User: How does this minibinder sit on its target, a MarR-family DNA-binding transcriptional regulator from Alphaproteobacteria?

Target: METIRTCISFQASAAAKTIARLSRNRLTPHGVTPIQFAVLQAVSEAEHQTAADIGAALMIDSATIVGVIDRLSAMDLIARAPDLTDRRINRLSLTAQGRAALPAMQAAMDALNAEVDSALGASAPDVRSSLQGLASLQLLQKD

Starting design: SKEEAYEKIQKLIDKGEDKIEEILEIYEEIEDYENLVDAIIEYAFYGSDPKTFEKLIEKYLKYFKKKDAEGFLKNEKLPKKLQKKLRKVIKESQ

This is the structural model for those sequences.
């Protein structure tokens, strides 16, 4: 290893911290955090998901995701409804207020995505593809 | 105003993670408790200083509910004194 700055663990962490800070900056005027936006966006893509479905999609543990959803419900952005076939299961949907607010948040994040793509230049598609590969990376285990 | 507070928060965010304490004080002042709690959770994911994170949990403990405390206990290495406080939050909540 040449230096810690070339270690994949440090590089991934530094990149994540940078993008998270930029995301927080752009979402603050819209009254949400990046984790709250991620939940809203995931619910908008396929309504009637459970909290477990959202947590799995975002790689967030069940206690944390339920806490975030509770706060979004208190903000009147997400609603829970019992599943029609098993009333012990709650399905998530956006409220009317959530559906009204989401486009401005999406536009802010779309602008950030475009700014990041511009900064990466011709490398942007490869970088995004590589990040997806890292998120799903599976190495052969010993034993 | 809320808008003025968010503008101040944006400027502090641009200065870096060492401004998280000032950011949370602004959220508390405007009574934005939802963003206050989720900002602490964001710091758990992306923050670089475990001692700062411990300080934030202790200072803002009264705003955490059962699931928040469960998440912190599951995902974070915390001093035993703080773990005891978080378990008390769980016992006194639903």
């Amino acid at each position: 290893m040449e230096t810690i700055r070339t270690c994949i663990s440090f590089q991934a962490s530094a990149a994540a911290k940078t993008i998270a800070r930029l995301s927080r900056n752009r979402l603050t005027p819209h009254g949400v955090t990046p984790i709250q936006f991620a939940v809203l966006q995931a619910v908008s893509e396929a309504e009637h998901q459970t909290a477990a479905d959202i947590g799995a999609a975002l790689m967030i543990d069940s206690a944390t995701i339920v806490g975030v959803i509770d706060r979004l419900s208190a903000m009147d952005l997400i609603a829970r409804a019992p599943d029609l076939t098993d009333r012990r299961i709650n399905r998530l949907s956006l409220t009317a207020q959530g559906r009204a607010a989401l486009p401005a948040m999406q536009a802010a994040m779309d602008a950030l995505n475009a700014e990041v793509d511009s900064a990466l230049g011709a490398s942007a598609p490869d970088v995004r593809s590589s990040l997806q590969g890292l998120a799903s990376l599976q190495l052969l285990q010993k034993d | 105003s809320k808008e003025e507070a968010y503008e101040k928060i944006q400027k502090l965010i641009d200065k870096g993670e060492d401004k998280i304490e000032e950011i949370l004080e602004i959220y508390e002042e405007i009574e934005d408790y939802e963003n206050l709690v989720d900002a602490i959770i964001e710091y758990a994911f992306y923050g670089s200083d475990p001692k700062t994170f411990e300080k934030l949990i202790e200072k803002y403990l009264k705003y955490f509910k059962k699931k928040d405390a469960e998440g912190f206990l599951k995902n974070e290495k915390l001093p035993k004194k703080l773990q005891k406080k978080l378990r008390k939050v769980i016992k006194e909540s639903q």

Advisor: The binder's first helix lies along target R21 to G31. Its third helix places E42 against target P34 and I35, and D38 against target Q36 and R71, while its fifth reaches target D61, A63, V66 and R71. All structures and outcomes here are computed, not measured.

User: What would you anticipate from E42→I in the binder?

Advisor: A large predicted decline, with no reliable pose. Glutamate hydrogen-bonds to the backbone of target I35. An isoleucine side chain cannot, which probably removes an anchor.

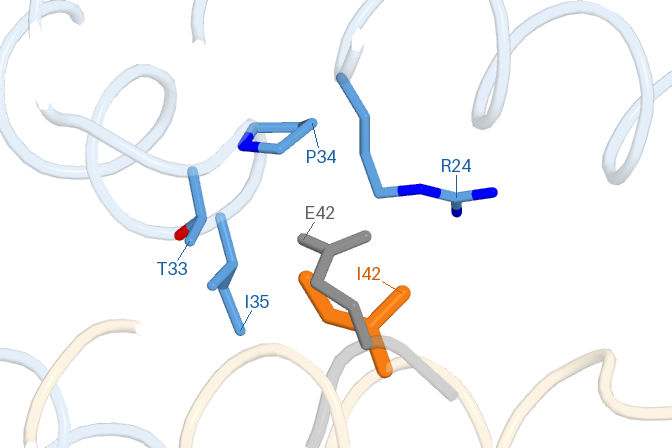
E42→I overlaid on the earlier pose, with the old side chain gray, the new one orange, and target R24, T33, P34 and I35 blue. Here and below, any dashes link polar atoms that lie close in one sampled model; the text follows the consensus of the predictions, so the two can differ.

User: Is the F45→M variant a stronger or weaker binder than the parent sequence, the best so far?

Advisor: Predicted stronger, so M45 is kept. Phenylalanine rests against target I35 and I60, methionine here against only I60. Its flexibility may suit this hydrophobic patch, but the contacts don't explain the gain.

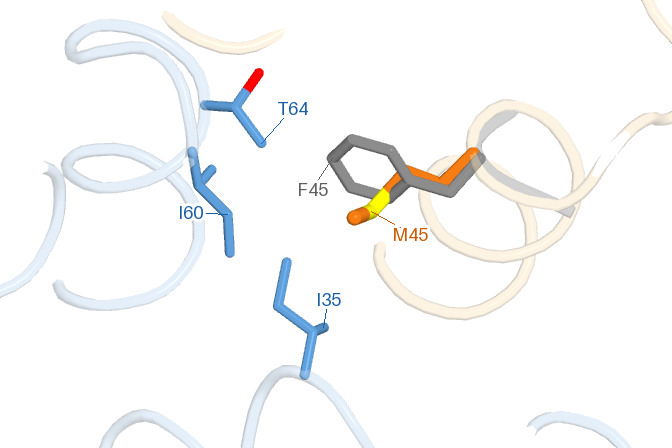
F45→M beside target I35, I60 and T64.

User: Tell me what D14→N does to affinity.

Advisor: It leaves predicted affinity about unchanged, and D14 stays. Both side chains hydrogen-bond to target N25, so the charge seems dispensable.

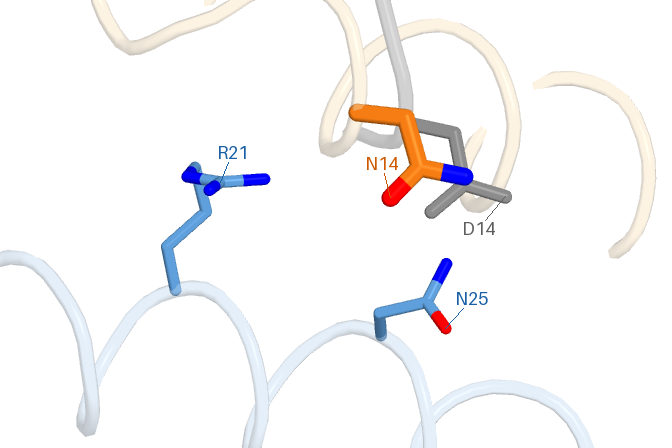
D14→N beside target R21 and N25.

User: Does A39→M enhance binding?

Advisor: No, modelled binding is essentially unaltered, and the change is dropped. Alanine grazes target T33, whereas methionine reaches target R24. Binder M45 meanwhile loses target I60, perhaps offsetting that.

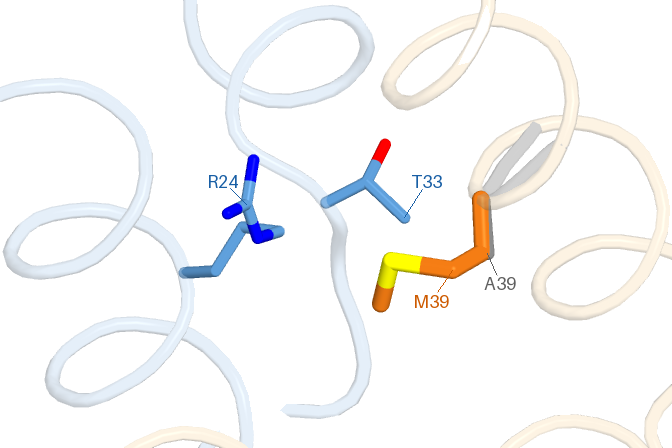
A39→M beside target R24 and T33.

User: Would K67→G bind better or worse than the parent sequence?

Advisor: About the same, by prediction, so K67 stays. Lysine lies against target A63 and V66, while glycine only brushes target A63 and T64, suggesting that this packing contributes little.

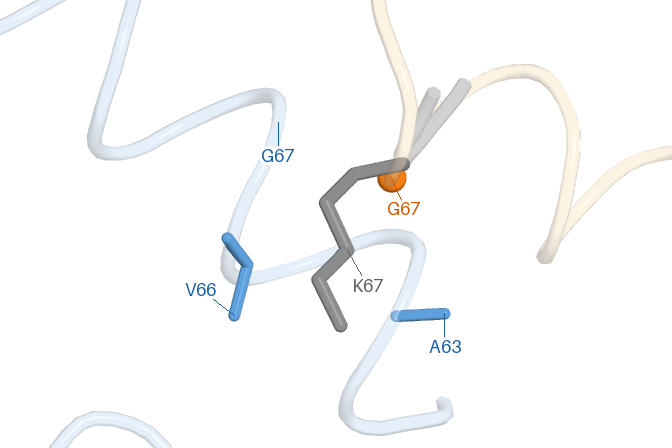
K67→G beside target A63, V66 and G67.

User: What should I expect from I9→Y?

Advisor: A steep predicted decline. Isoleucine sits against target T28, and the variant has no dependable placement. The larger aromatic ring may not fit there.

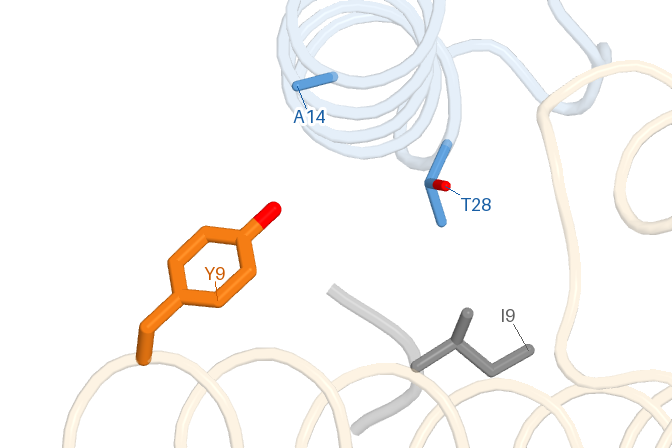
I9→Y overlaid on the earlier pose, with target A14 and T28.

User: Is E34→D stronger or weaker?

Advisor: Weaker, as modelled. Glutamate touches target R71 and M75, while aspartate keeps only R71. The charge is the same, so reach probably matters.

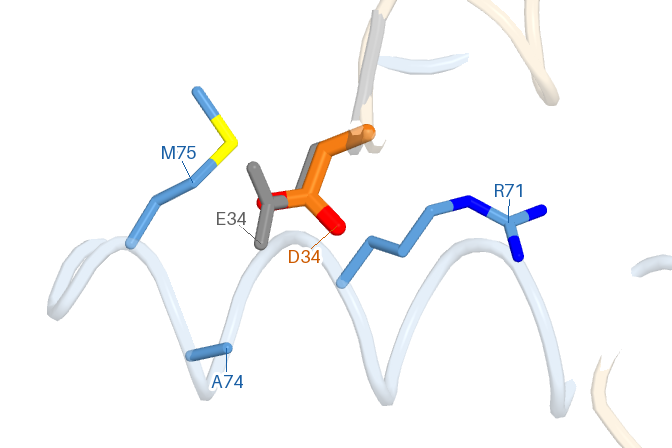
E34→D beside target R71, A74 and M75.

User: What does G71→W do to affinity?

Advisor: It sharply lowers predicted affinity, leaving no convincing pose. Binder G71 just skims target D61, A63 and T64, where there is probably no room for tryptophan.

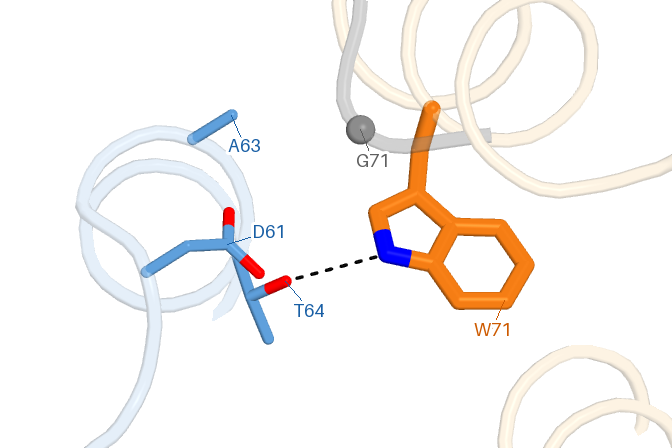
G71→W beside target D61, A63 and T64.

User: Does Q10→L improve binding?

Advisor: No, it reduces predicted binding. Leucine packs against target N25, T28 and P29 but loses glutamine's hydrogen bonds to N25. That apparently outweighs a new contact between binder D38 and target V68.

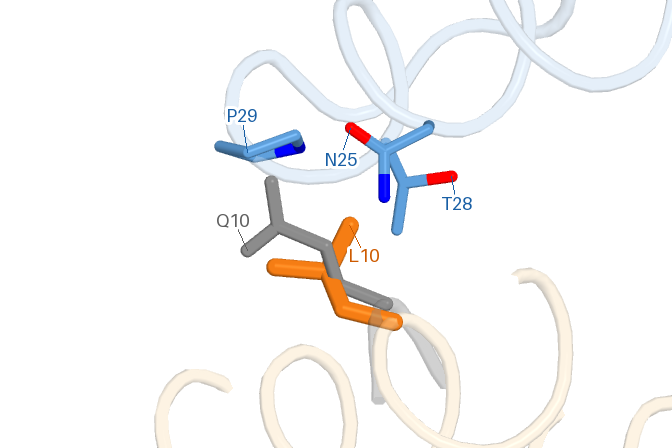
Q10→L beside target N25, T28 and P29.

User: Would G16→N + E42→I + E70→K bind better or worse?

Advisor: Far worse in the prediction, with no trustworthy pose. In the parent sequence, G16 and E70 scarcely meet target R21 and A63, respectively, while E42 contacts target R24 and P34. E42→I was similarly damaging alone and could suffice, leaving the other changes unresolved.

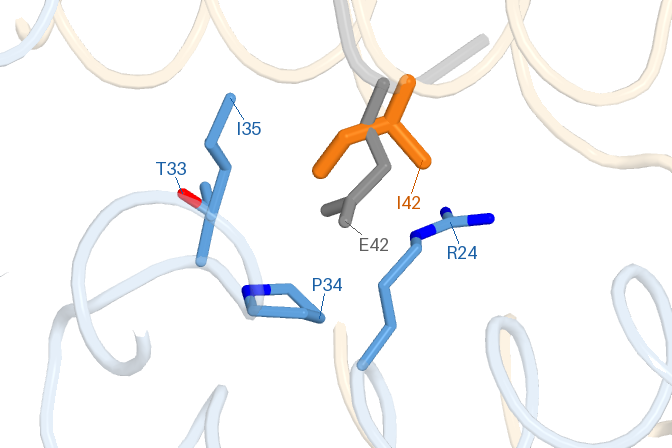
E42→I overlaid on the earlier pose, with target R24, T33, P34 and I35.

User: What outcome would you anticipate for A39→S?

Advisor: A predicted improvement, and S39 joins M45 in the parent sequence. Where alanine grazes target T33, serine hydrogen-bonds to target R24. Methionine reached that arginine without benefit, so a small polar partner seems preferable. Binder Y46 also gains target K17, while binder D38 and M45 lose target I35 and I60, respectively.

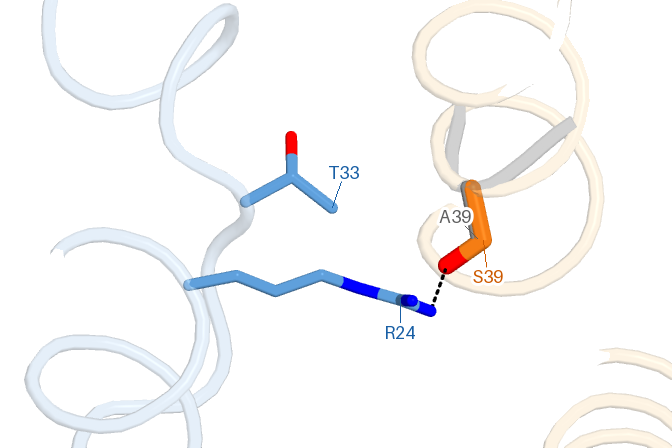
A39→S beside target R24 and T33.

User: Is Y6→F + Q10→N + S48→R stronger or weaker?

Advisor: Predicted weaker. F6 keeps tyrosine's contacts with target T28, P29 and G31. N10 still hydrogen-bonds to target N25 but trades target P29 for T28. R48 loses serine's hydrogen bond to target K17 and may be repelled by that lysine. No single change can be blamed.

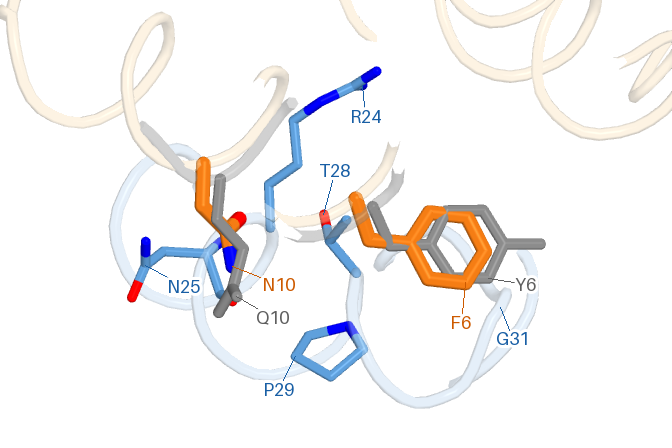
Q10→N and Y6→F beside target R24, N25, T28, P29 and G31.

User: Tell me how D38→N affects affinity.

Advisor: It greatly lowers computed affinity. Asparagine hydrogen-bonds to target G31, Q36 and R71, but aspartate's salt bridge to R71 is gone. The pose shifts, and although binder E34 now pairs with that arginine, the first helix loses contacts with target N25, T28 and G31. The charge at 38 probably holds the binder in register.

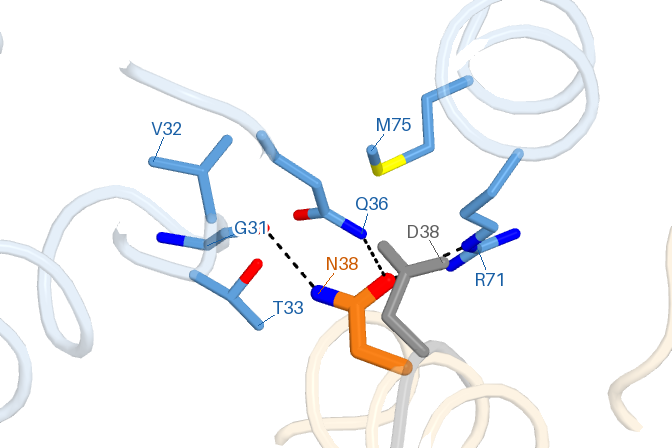
D38→N with the old binder overlaid on the new pose, near target G31, T33, Q36 and R71.

User: Does I13→T + N35→P + F53→L enhance binding?

Advisor: Yes, predicted binding improves, and all three changes are kept. T13 retains isoleucine's packing against target R21, R24 and N25 and adds a hydrogen bond to R24. P35 gives up asparagine's hydrogen bonds to target G31 and Q36, while neighbouring binder E34 gains a backbone hydrogen bond to target Q36. Neither residue at 53 steadily touches the target. The hydroxyl plausibly suits its polar surroundings, but these changes are not tested separately.

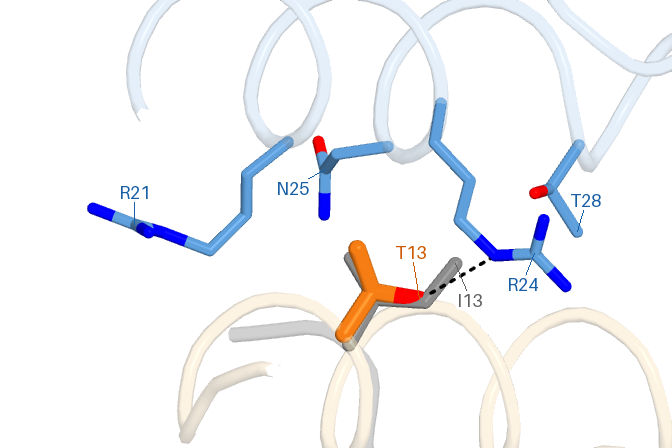
I13→T beside target R21, R24, N25 and T28.

User: Would K15→E + K67→S + P79→S bind better or worse?

Advisor: Neither, as modelled, so the parent sequence stands. Positions 15 and 79 make no lasting target contact before or after. S67 keeps target V66, loses target A63 and hydrogen-bonds to the backbone of target G67, while binder K74 loses target D61.

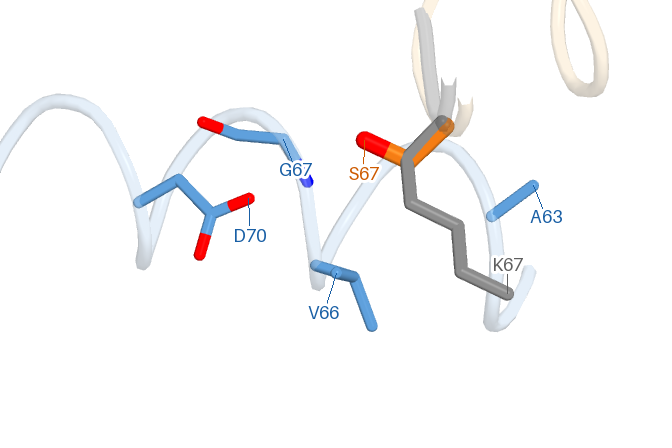
K67→S beside target A63, V66, G67 and D70.

User: What would you expect from K67→S alone?

Advisor: Essentially no predicted difference, so K67 stays. Serine again swaps packing against target A63 for a hydrogen bond to target G67, seemingly an even trade.

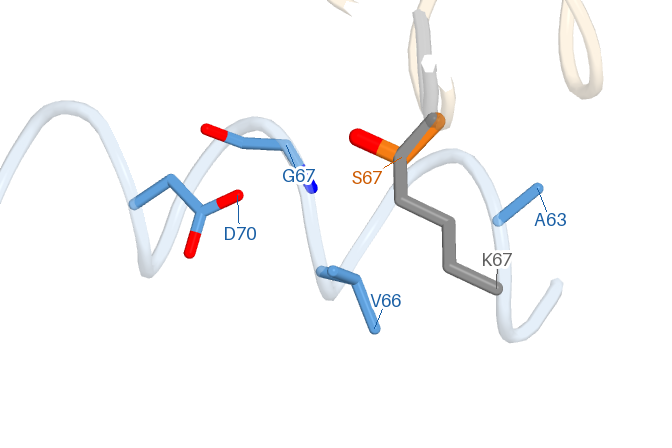
K67→S near target A63, V66, G67 and D70.

User: Which design is best overall?

Advisor: The one carrying I13→T + N35→P + A39→S + F45→M + F53→L. It is predicted to bind far better than the start, with a confidently modelled interface.

Final design: SKEEAYEKIQKLTDKGEDKIEEILEIYEEIEDYEPLVDSIIEYAMYGSDPKTLEKLIEKYLKYFKKKDAEGFLKNEKLPKKLQKKLRKVIKESQ

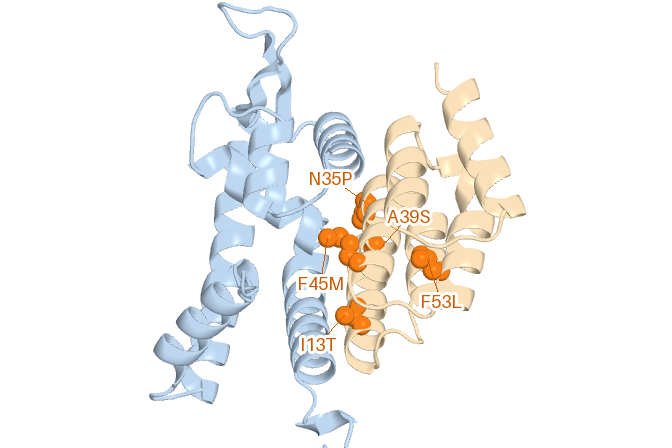
The final complex, with the target pale blue, the binder pale orange and side chains that differ from the start as orange spheres.

User: What does this target want from a binder?

Advisor: The predictions favor an acidic third helix, with D38 pairing with target R71, E42 bonding to the backbone of target I35, and E34 long enough to reach target M75. They also favor methionine at 45 beside hydrophobic target I35 and I60, and glutamine at 10 for hydrogen bonding to target N25. Small hydroxyl side chains appear to suit target R24, with direct support for S39 and support for T13 only alongside P35 and L53.

Binder positions 14 and 67 tolerate the changes tried. The predictions argue against bulky aromatics at binder positions 9 and 71, hydrophobic replacements at 10 and 42, shortening E34 and neutralizing D38.